The target is the bacterial thiamine biosynthesis protein ThiS.

Target sequence: MPHGHVEVHVNGRPQDVPPDTSVRELLARLGIAGERIAVAVNRSVVPRSAFDTHQLAAGDRVEILEAVGGG

Starting nanobody, numbered sequentially: QVQLQESGGGLVQPGGSLRLSCAASGDILIMSQLGWYRQSPGKQRELVATILSDGLTAHVYSVKGRFTISRENAKNAWYLQMNSLKPEDTGVYYCHALKTKTDDSWGQGTQVTVSS

Modelled complex:
């Protein structure tokens, strides 16, 4: 149900998501796929191992980035 | 709190290059992330590039292939090499160091202006 959606900001733009949306679910809703994705929430990078469990909250600032330099 | 100071900003023509430097007053090895943000007039500050303690780097897609972040631990410094500059890259660039989610530091900012 879209009831109770919260607003986050993704790369400076507002985005409404269901409550308790994970970082992984946000990427899927935005159609963002690929192996070289990095995500920062409120200035702190969320490790890829936490994408499925890191839940977003109202007012979160999300930056979707390209990861490089690891390989 | 660590004190951070940016340098290397200035006026440059489109297609030009600048190298920004951030000097820290303390040991950067204890930081979980180092980064560069920018703020254009009338907009909020945005993350441009970051480098993590394990060496992973990341950048916003609009600077792909043009900007490179690097660090020099022995000098307590990190850098943003900016190539192929565009007018939309104009703004105040801030260096940022994150120790913990609740303990971060910012520089005072350096102006970058890309204009003919």
């Amino acid at each position: 149900m879209p009831h109770g959606h919260v607003e986050v900001h993704v790369n400076g733009r507002p985005q409404d998501v269901p409550p308790d949306t994970s970082v992984r679910e946000l990427l899927a809703r935005l159609g963002i796929a690929g192996e070289r994705i990095a995500v920062a929430v409120n200035r702190s990078v969320v490790p890829r191992s936490a994408f499925d469990t890191h839940q977003l909250a109202a007012g979160d600032r999300v930056e979707i980035l390209e990861a490089v330099g690891g390989g | 709190q660590v004190q951070l100071q940016e340098s290397g900003g200035g006026l440059v023509q489109p297609g030009g290059s600048l190298r920004l430097s951030c000097a820290a007053s303390g040991d950067i090895l204890i930081m979980s992330q180092l980064g560069w943000y920018r703020q254009s007039p009338g907009k909020q500050r945005e993350l441009v590039a970051t480098i993590l303690s394990d060496g992973l780097t990341a950048h916003v897609y609009s600077v792909k292939g043009r900007f490179t972040i690097s660090r020099e631990n022995a000098k307590n410094a990190w850098y943003l090499q900016m190539n192929s500059l565009k007018p939309e890259d104009t703004g105040v660039y801030y260096c940022h160091a994150l120790k913990t989610k609740t303990d971060d530091s910012w520089g005072q900012g350096t102006q970058v202006t890309v204009s003919s």

Every structure and every effect on binding described here comes from computational prediction, not from measurement.

## Mutant 1: L98Y

Q: Is L98Y predicted to bind more strongly than the starting design, our initial template?

A: No, it is predicted to bind far more weakly. L98, in the binder's CDR3, rests against target S44. With tyrosine there, the nanobody cannot be placed reliably, perhaps because the larger ring does not fit.

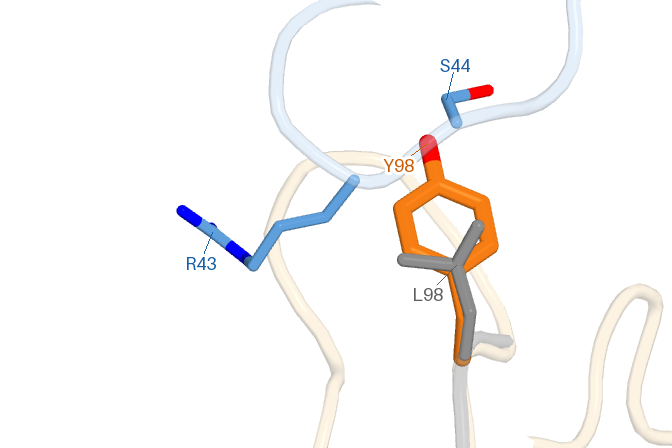
L98Y laid onto the template's pose near target R43 and S44, with the old side chain gray, the new one orange and target residues blue. Only one of the repeated predictions is pictured each time, with dashes for its possible hydrogen bonds; the text counts only contacts that most of the models share.

## Mutant 2: T50V, L52I, T57V

Q: After the CDR2 edits T50V, L52I and T57V, does predicted binding go down?

A: No, it goes up, and this mutant becomes the template. V50 grazes target V45 and L65 as threonine does, and I52 takes over leucine's contact with target V45. V57 keeps the backbone hydrogen bond to target V68 and now packs against it too. Swapping a hydroxyl for a methyl may suit that nonpolar neighbor, though no edit is tested alone.

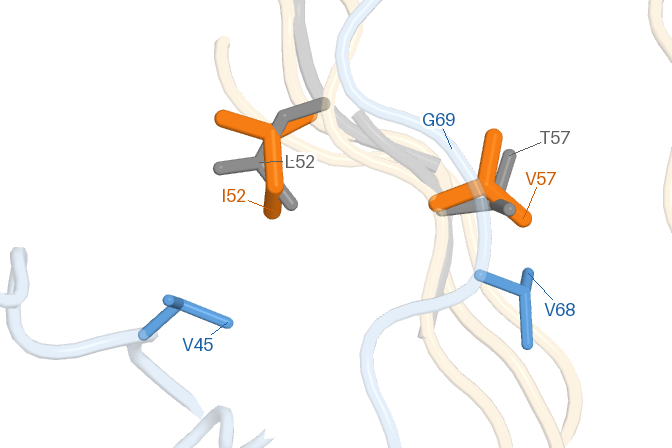
T57V and L52I with target V45, V68 and G69.

## Mutant 3: H96W

Q: True or false: H96W is predicted to outperform the template.

A: False, it falls far short. H96, in CDR3, only brushes target R43, yet tryptophan leaves no dependable model of the complex. A light contact need not mean there is room for a bigger ring.

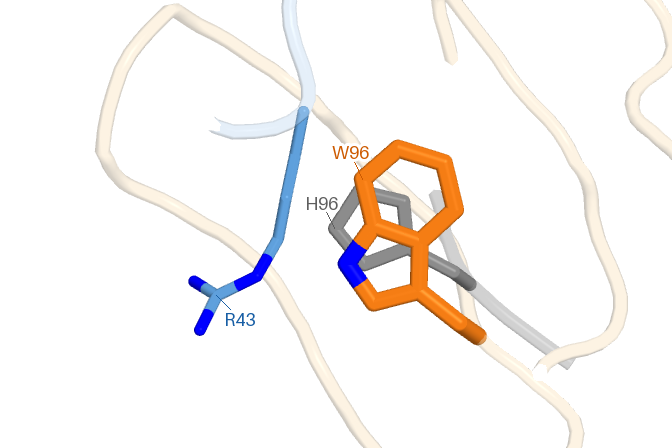
H96W beside target R43.

## Mutant 4: I52L, V57G, A58L

Q: Would a mutant with I52L, V57G and A58L in CDR2 be expected to bind less well than the template?

A: Yes, far less well. L52 loosens against target V45, and G57 keeps the backbone bond to target V68 but loses the packing. Where A58 meets only target L65, L58 also reaches A38, V45 and A67. Binder Y37 and Y61 gain contacts, but Q33 stops packing against target S44 and V45, and binder H59 loses a hydrogen bond to target E66. The edits together may shift the binder into a poorer fit.

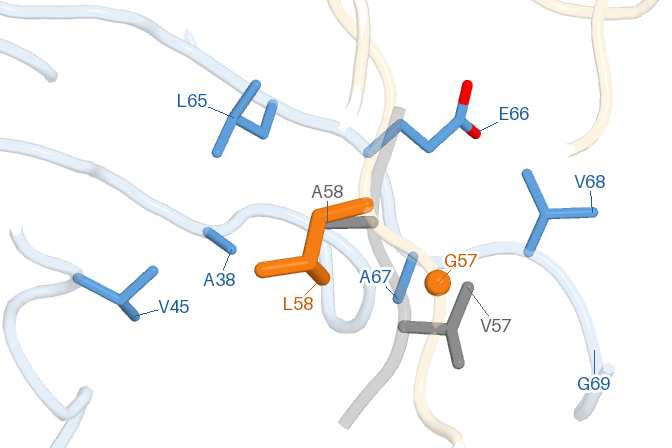
A58L and V57G among target A38, V45, L65, A67 and V68.

## Mutant 5: G55L, L56K, K101R

Q: How would predicted binding shift with G55L, L56K and K101R?

A: It would weaken sharply. In CDR2, faint contacts give way to a backbone hydrogen bond from L55 and packing from K56, both with target G70. In CDR3, R101 mostly loses lysine's contact with target S44. Binder Y37 and Q44 gain packing against target R43 and R61, respectively, so the contacts do not readily explain so large a drop.

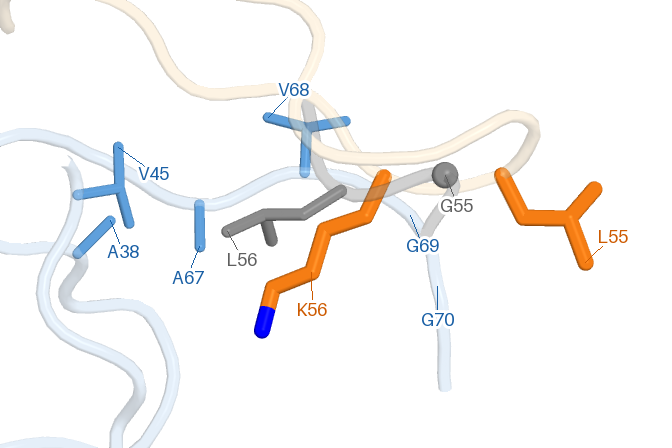
L56K and G55L near target A38, V45, A67 and G70.

## Mutant 6: L56M

Q: A colleague expects L56M to bind more poorly than the template. Does the prediction agree?

A: No, predicted binding is comparable, and the template stays. L56 skims target A38, V45, A67 and G69, while methionine settles against A38 and A67. Both flexible methionine and branched leucine seem acceptable beside these small nonpolar residues.

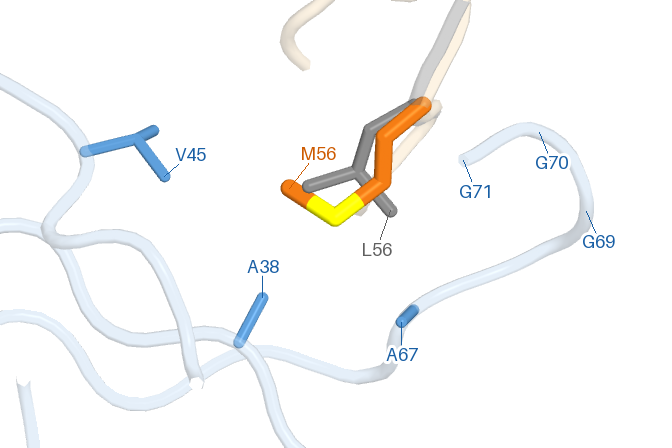
L56M with target A38, V45, A67 and G69.

## Mutant 7: G55E

Q: Is G55E predicted to bind more strongly?

A: No, it appears to bind more weakly. A glancing contact with target G70 becomes a backbone hydrogen bond, which does not explain the loss. This part of CDR2 may prefer glycine's backbone freedom.

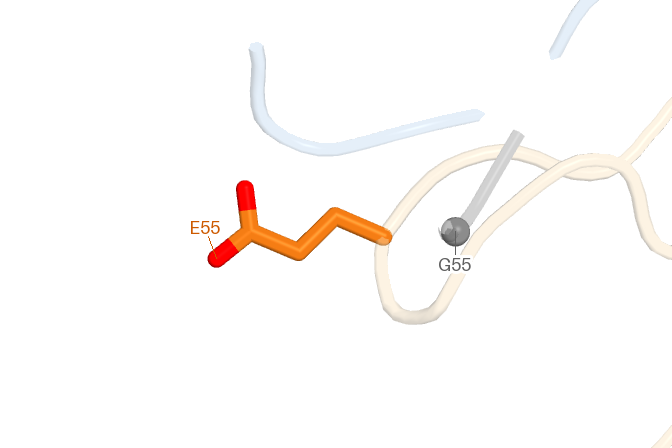
G55E, with no target residue near enough to draw.

## Mutant 8: G55S, L98I, D104F

Q: After G55S, L98I and D104F, does predicted binding go down?

A: Yes, steeply, and no convincing complex emerges. In the template, G55 lies close to target G70, L98 leans on target S44, and D104 in CDR3 forms a salt bridge with target R43. Phenylalanine cannot supply that charge pair, a plausible cost, although the other edits may contribute.

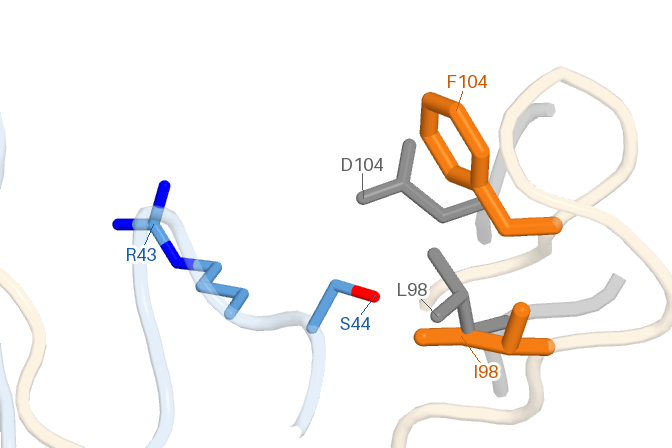
L98I and D104F beside target R43 and S44.

## Mutant 9: V57F

Q: True or false: V57F is expected to bind better than the template.

A: False, it is expected to bind worse. F57 retains the backbone bond with target V68 but loses valine's packing there, and a new contact between binder Y37 and target R43 does not compensate. A compact side chain seems to fit better.

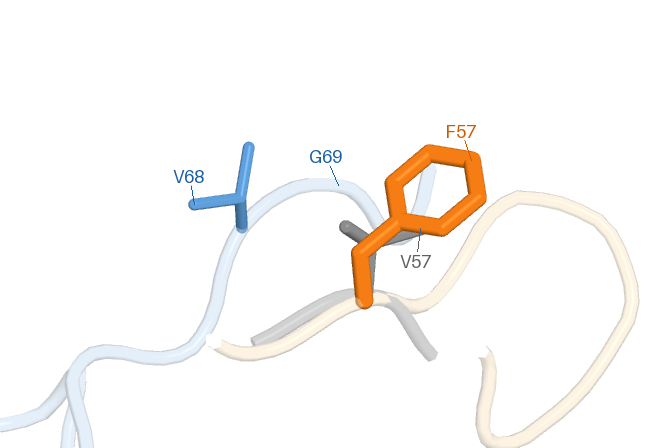
V57F next to target V68 and G69.

## Mutant 10: K101Y

Q: Would K101Y be predicted to bind less well than the template?

A: Yes, less well. K101 lies against target S44, whereas tyrosine only grazes target N42. Binder Y37 again picks up target R43. The flexible lysine may follow this target loop more easily than a rigid ring.

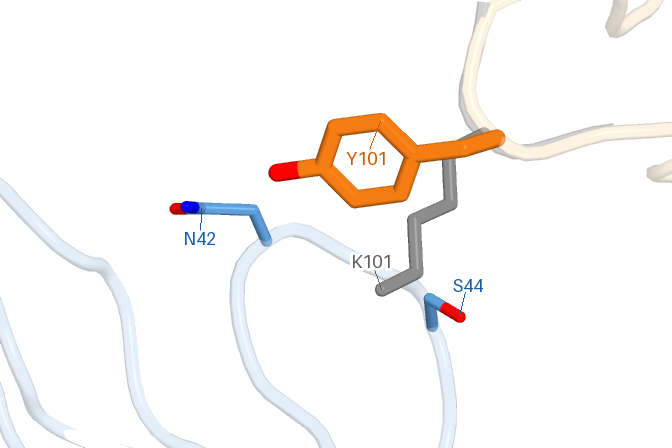
K101Y with target N42 and S44.

## Mutant 11: D104E

Q: How would predicted binding shift if the binder took on D104E?

A: It would strengthen, and the edit joins the template. Glutamate preserves the salt bridge to target R43 and adds packing against it, probably thanks to its extra methylene. Binder Y37 also meets R43, but that contact appears in losing mutants too, so it is unlikely to be the whole explanation.

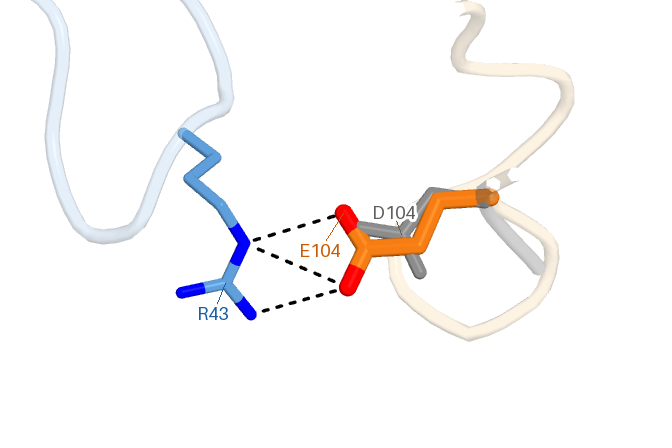
D104E beside target R43.

## Mutant 12: Q33K

Q: Is Q33K predicted to bind more poorly than the template, as a colleague suspects?

A: Yes, far more poorly. Q33, in CDR1, hydrogen bonds to the backbone of target R43 and V45 and nestles against S44 and V45. With lysine, the binding position becomes uncertain. Lysine probably cannot reproduce the amide's pairing of donor and acceptor, and it brings positive charge near target R43.

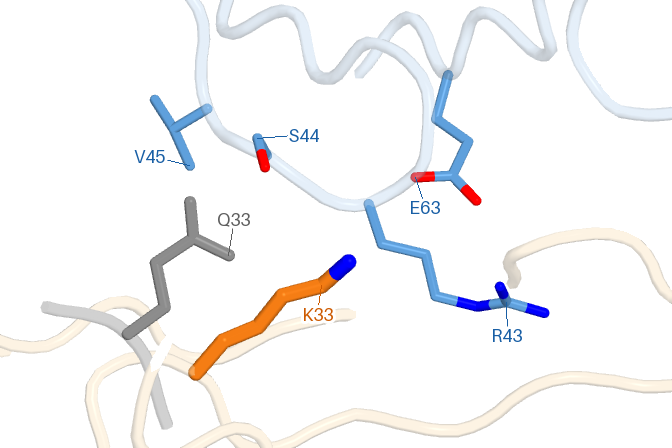
Q33K among target R43, S44, V45 and E63.

## Mutant 13: H59F

Q: Is H59F predicted to bind the target more strongly?

A: Yes, and it becomes the template. This CDR2 position keeps its backbone bond with target E66, gives up histidine's additional hydrogen bond and packing there, and instead lies against target V68. A nonpolar ring on valine appears to be worth more here than the polar contact it replaces.

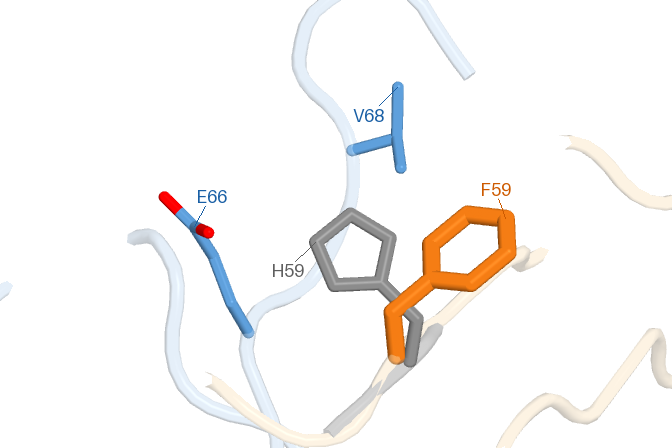
H59F with target E66 and V68.

## Mutant 14: E104I

Q: Does computed binding fall after E104I?

A: Yes, a long way. The salt bridge and packing with target R43 vanish, and isoleucine finds no lasting partner. Binder Q33 also loses its packing with target S44 and V45, and binder L47 with target E63. This suggests that the charge pair helps seat the wider interface.

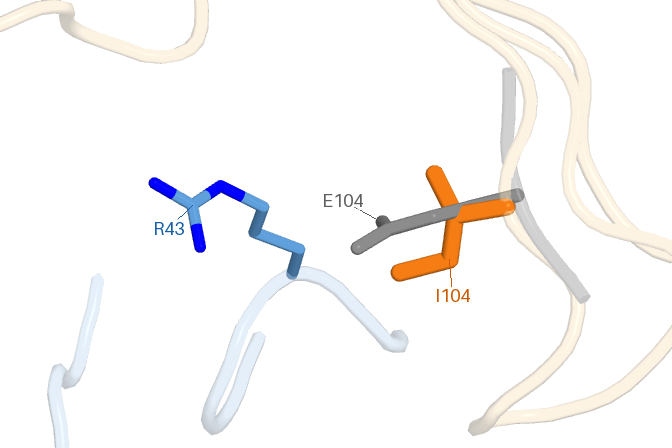
E104I near target R43.

## Mutant 15: Q33F, L56I, F59N

Q: True or false: a mutant with Q33F, L56I and F59N is predicted to outperform the template.

A: False, it does far worse, and its placement is too uncertain to read contacts from. F33 lacks the amide that bonds to the backbone of target R43 and V45, and N59 lacks the ring that covers target V68. I56 replaces a leucine making only light contacts. The blame cannot be divided among them.

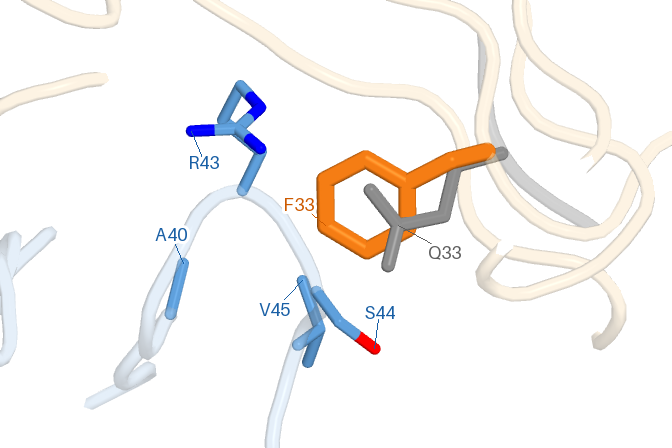
Q33F laid onto the template's pose near target A40, R43, S44 and V45.

## Mutant 16: L56I, L98F, E104R

Q: Would a mutant with L56I, L98F and E104R be expected to bind less well than the template?

A: Yes, much less well, with no trustworthy bound structure. E104R turns the partner of target R43 into a like charge, L98F enlarges the residue touching target S44, and L56I alters a light contact near target A38. Repulsion is a reasonable suspect, but it is not isolated here.

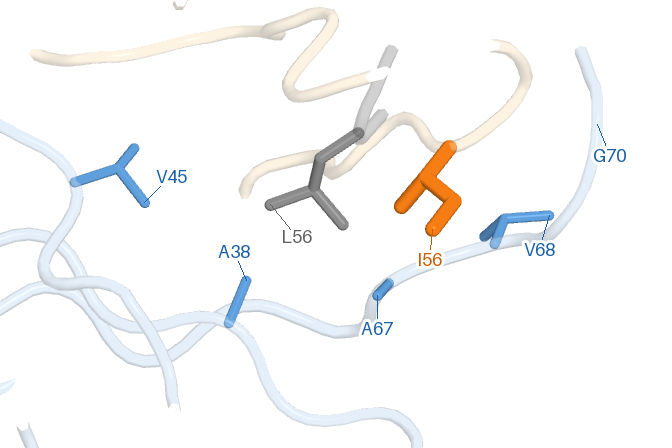
L56I with target A38, V45, A67, V68 and G70.

## Mutant 17: Q33S, V50Y, F59W

Q: How would predicted binding shift with Q33S, V50Y and F59W?

A: It would weaken greatly, leaving no well-defined complex. Serine may be too short to reach the backbone of target R43 and V45. Tyrosine and tryptophan may crowd the spots where binder V50 now meets target V45 and binder F59 meets target V68. Any of these could be responsible.

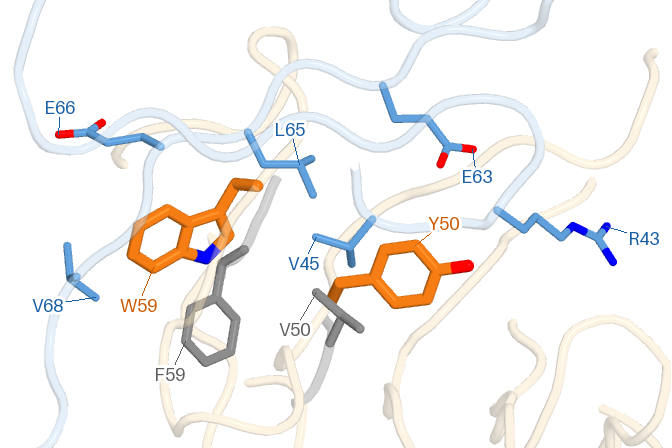
F59W and V50Y near target V45, L65, E66 and V68.

## What ThiS wants from a binder

The best design is mutant 13, which carries T50V, L52I, T57V, H59F and D104E and is predicted to bind far better than the start, in a confidently modelled complex.

Its sequence: QVQLQESGGGLVQPGGSLRLSCAASGDILIMSQLGWYRQSPGKQRELVAVIISDGLVAFVYSVKGRFTISRENAKNAWYLQMNSLKPEDTGVYYCHALKTKTDESWGQGTQVTVSS

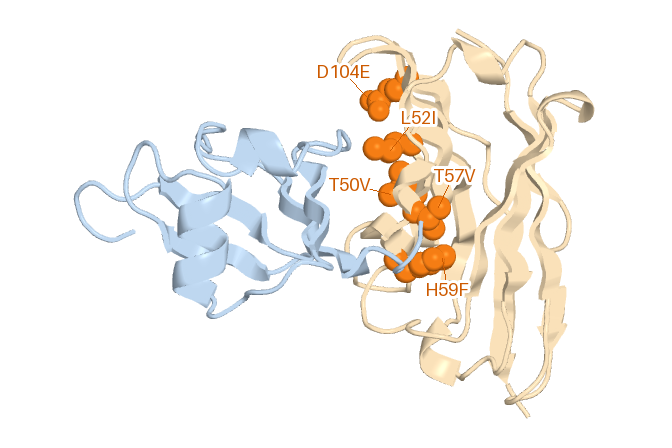
The final complex, with the target pale blue, the binder pale orange and side chains that differ from the start as orange spheres.

Around the target loop from R43 to V45, the predictions favor glutamine at binder position 33 to hydrogen bond with the backbone, and an acid at 104, preferably glutamate, to pair with target R43. Binder Y37 and W106 also pack against that arginine. Binder L98 and K101 meet target S44, while the aliphatic binder residues V50 and I52 cover target V45.

Along the target stretch from E63 to V68, they favor backbone hydrogen bonds from binder positions 57 and 59, with compact valine at 57 and phenylalanine at 59, whose ring supplies the packing against target V68 in the final design. Binder L47, A58 and Y61 line the target strand, and binder K64 forms a salt bridge with target E66.

The predictions disfavor removing the acid at binder position 104, replacing Q33 or G55, and putting bulky aromatics at 57, 96, 98 or 101. They reward modest changes that preserve the salt bridge and backbone bonds, while extra contacts alone are no guarantee of improvement.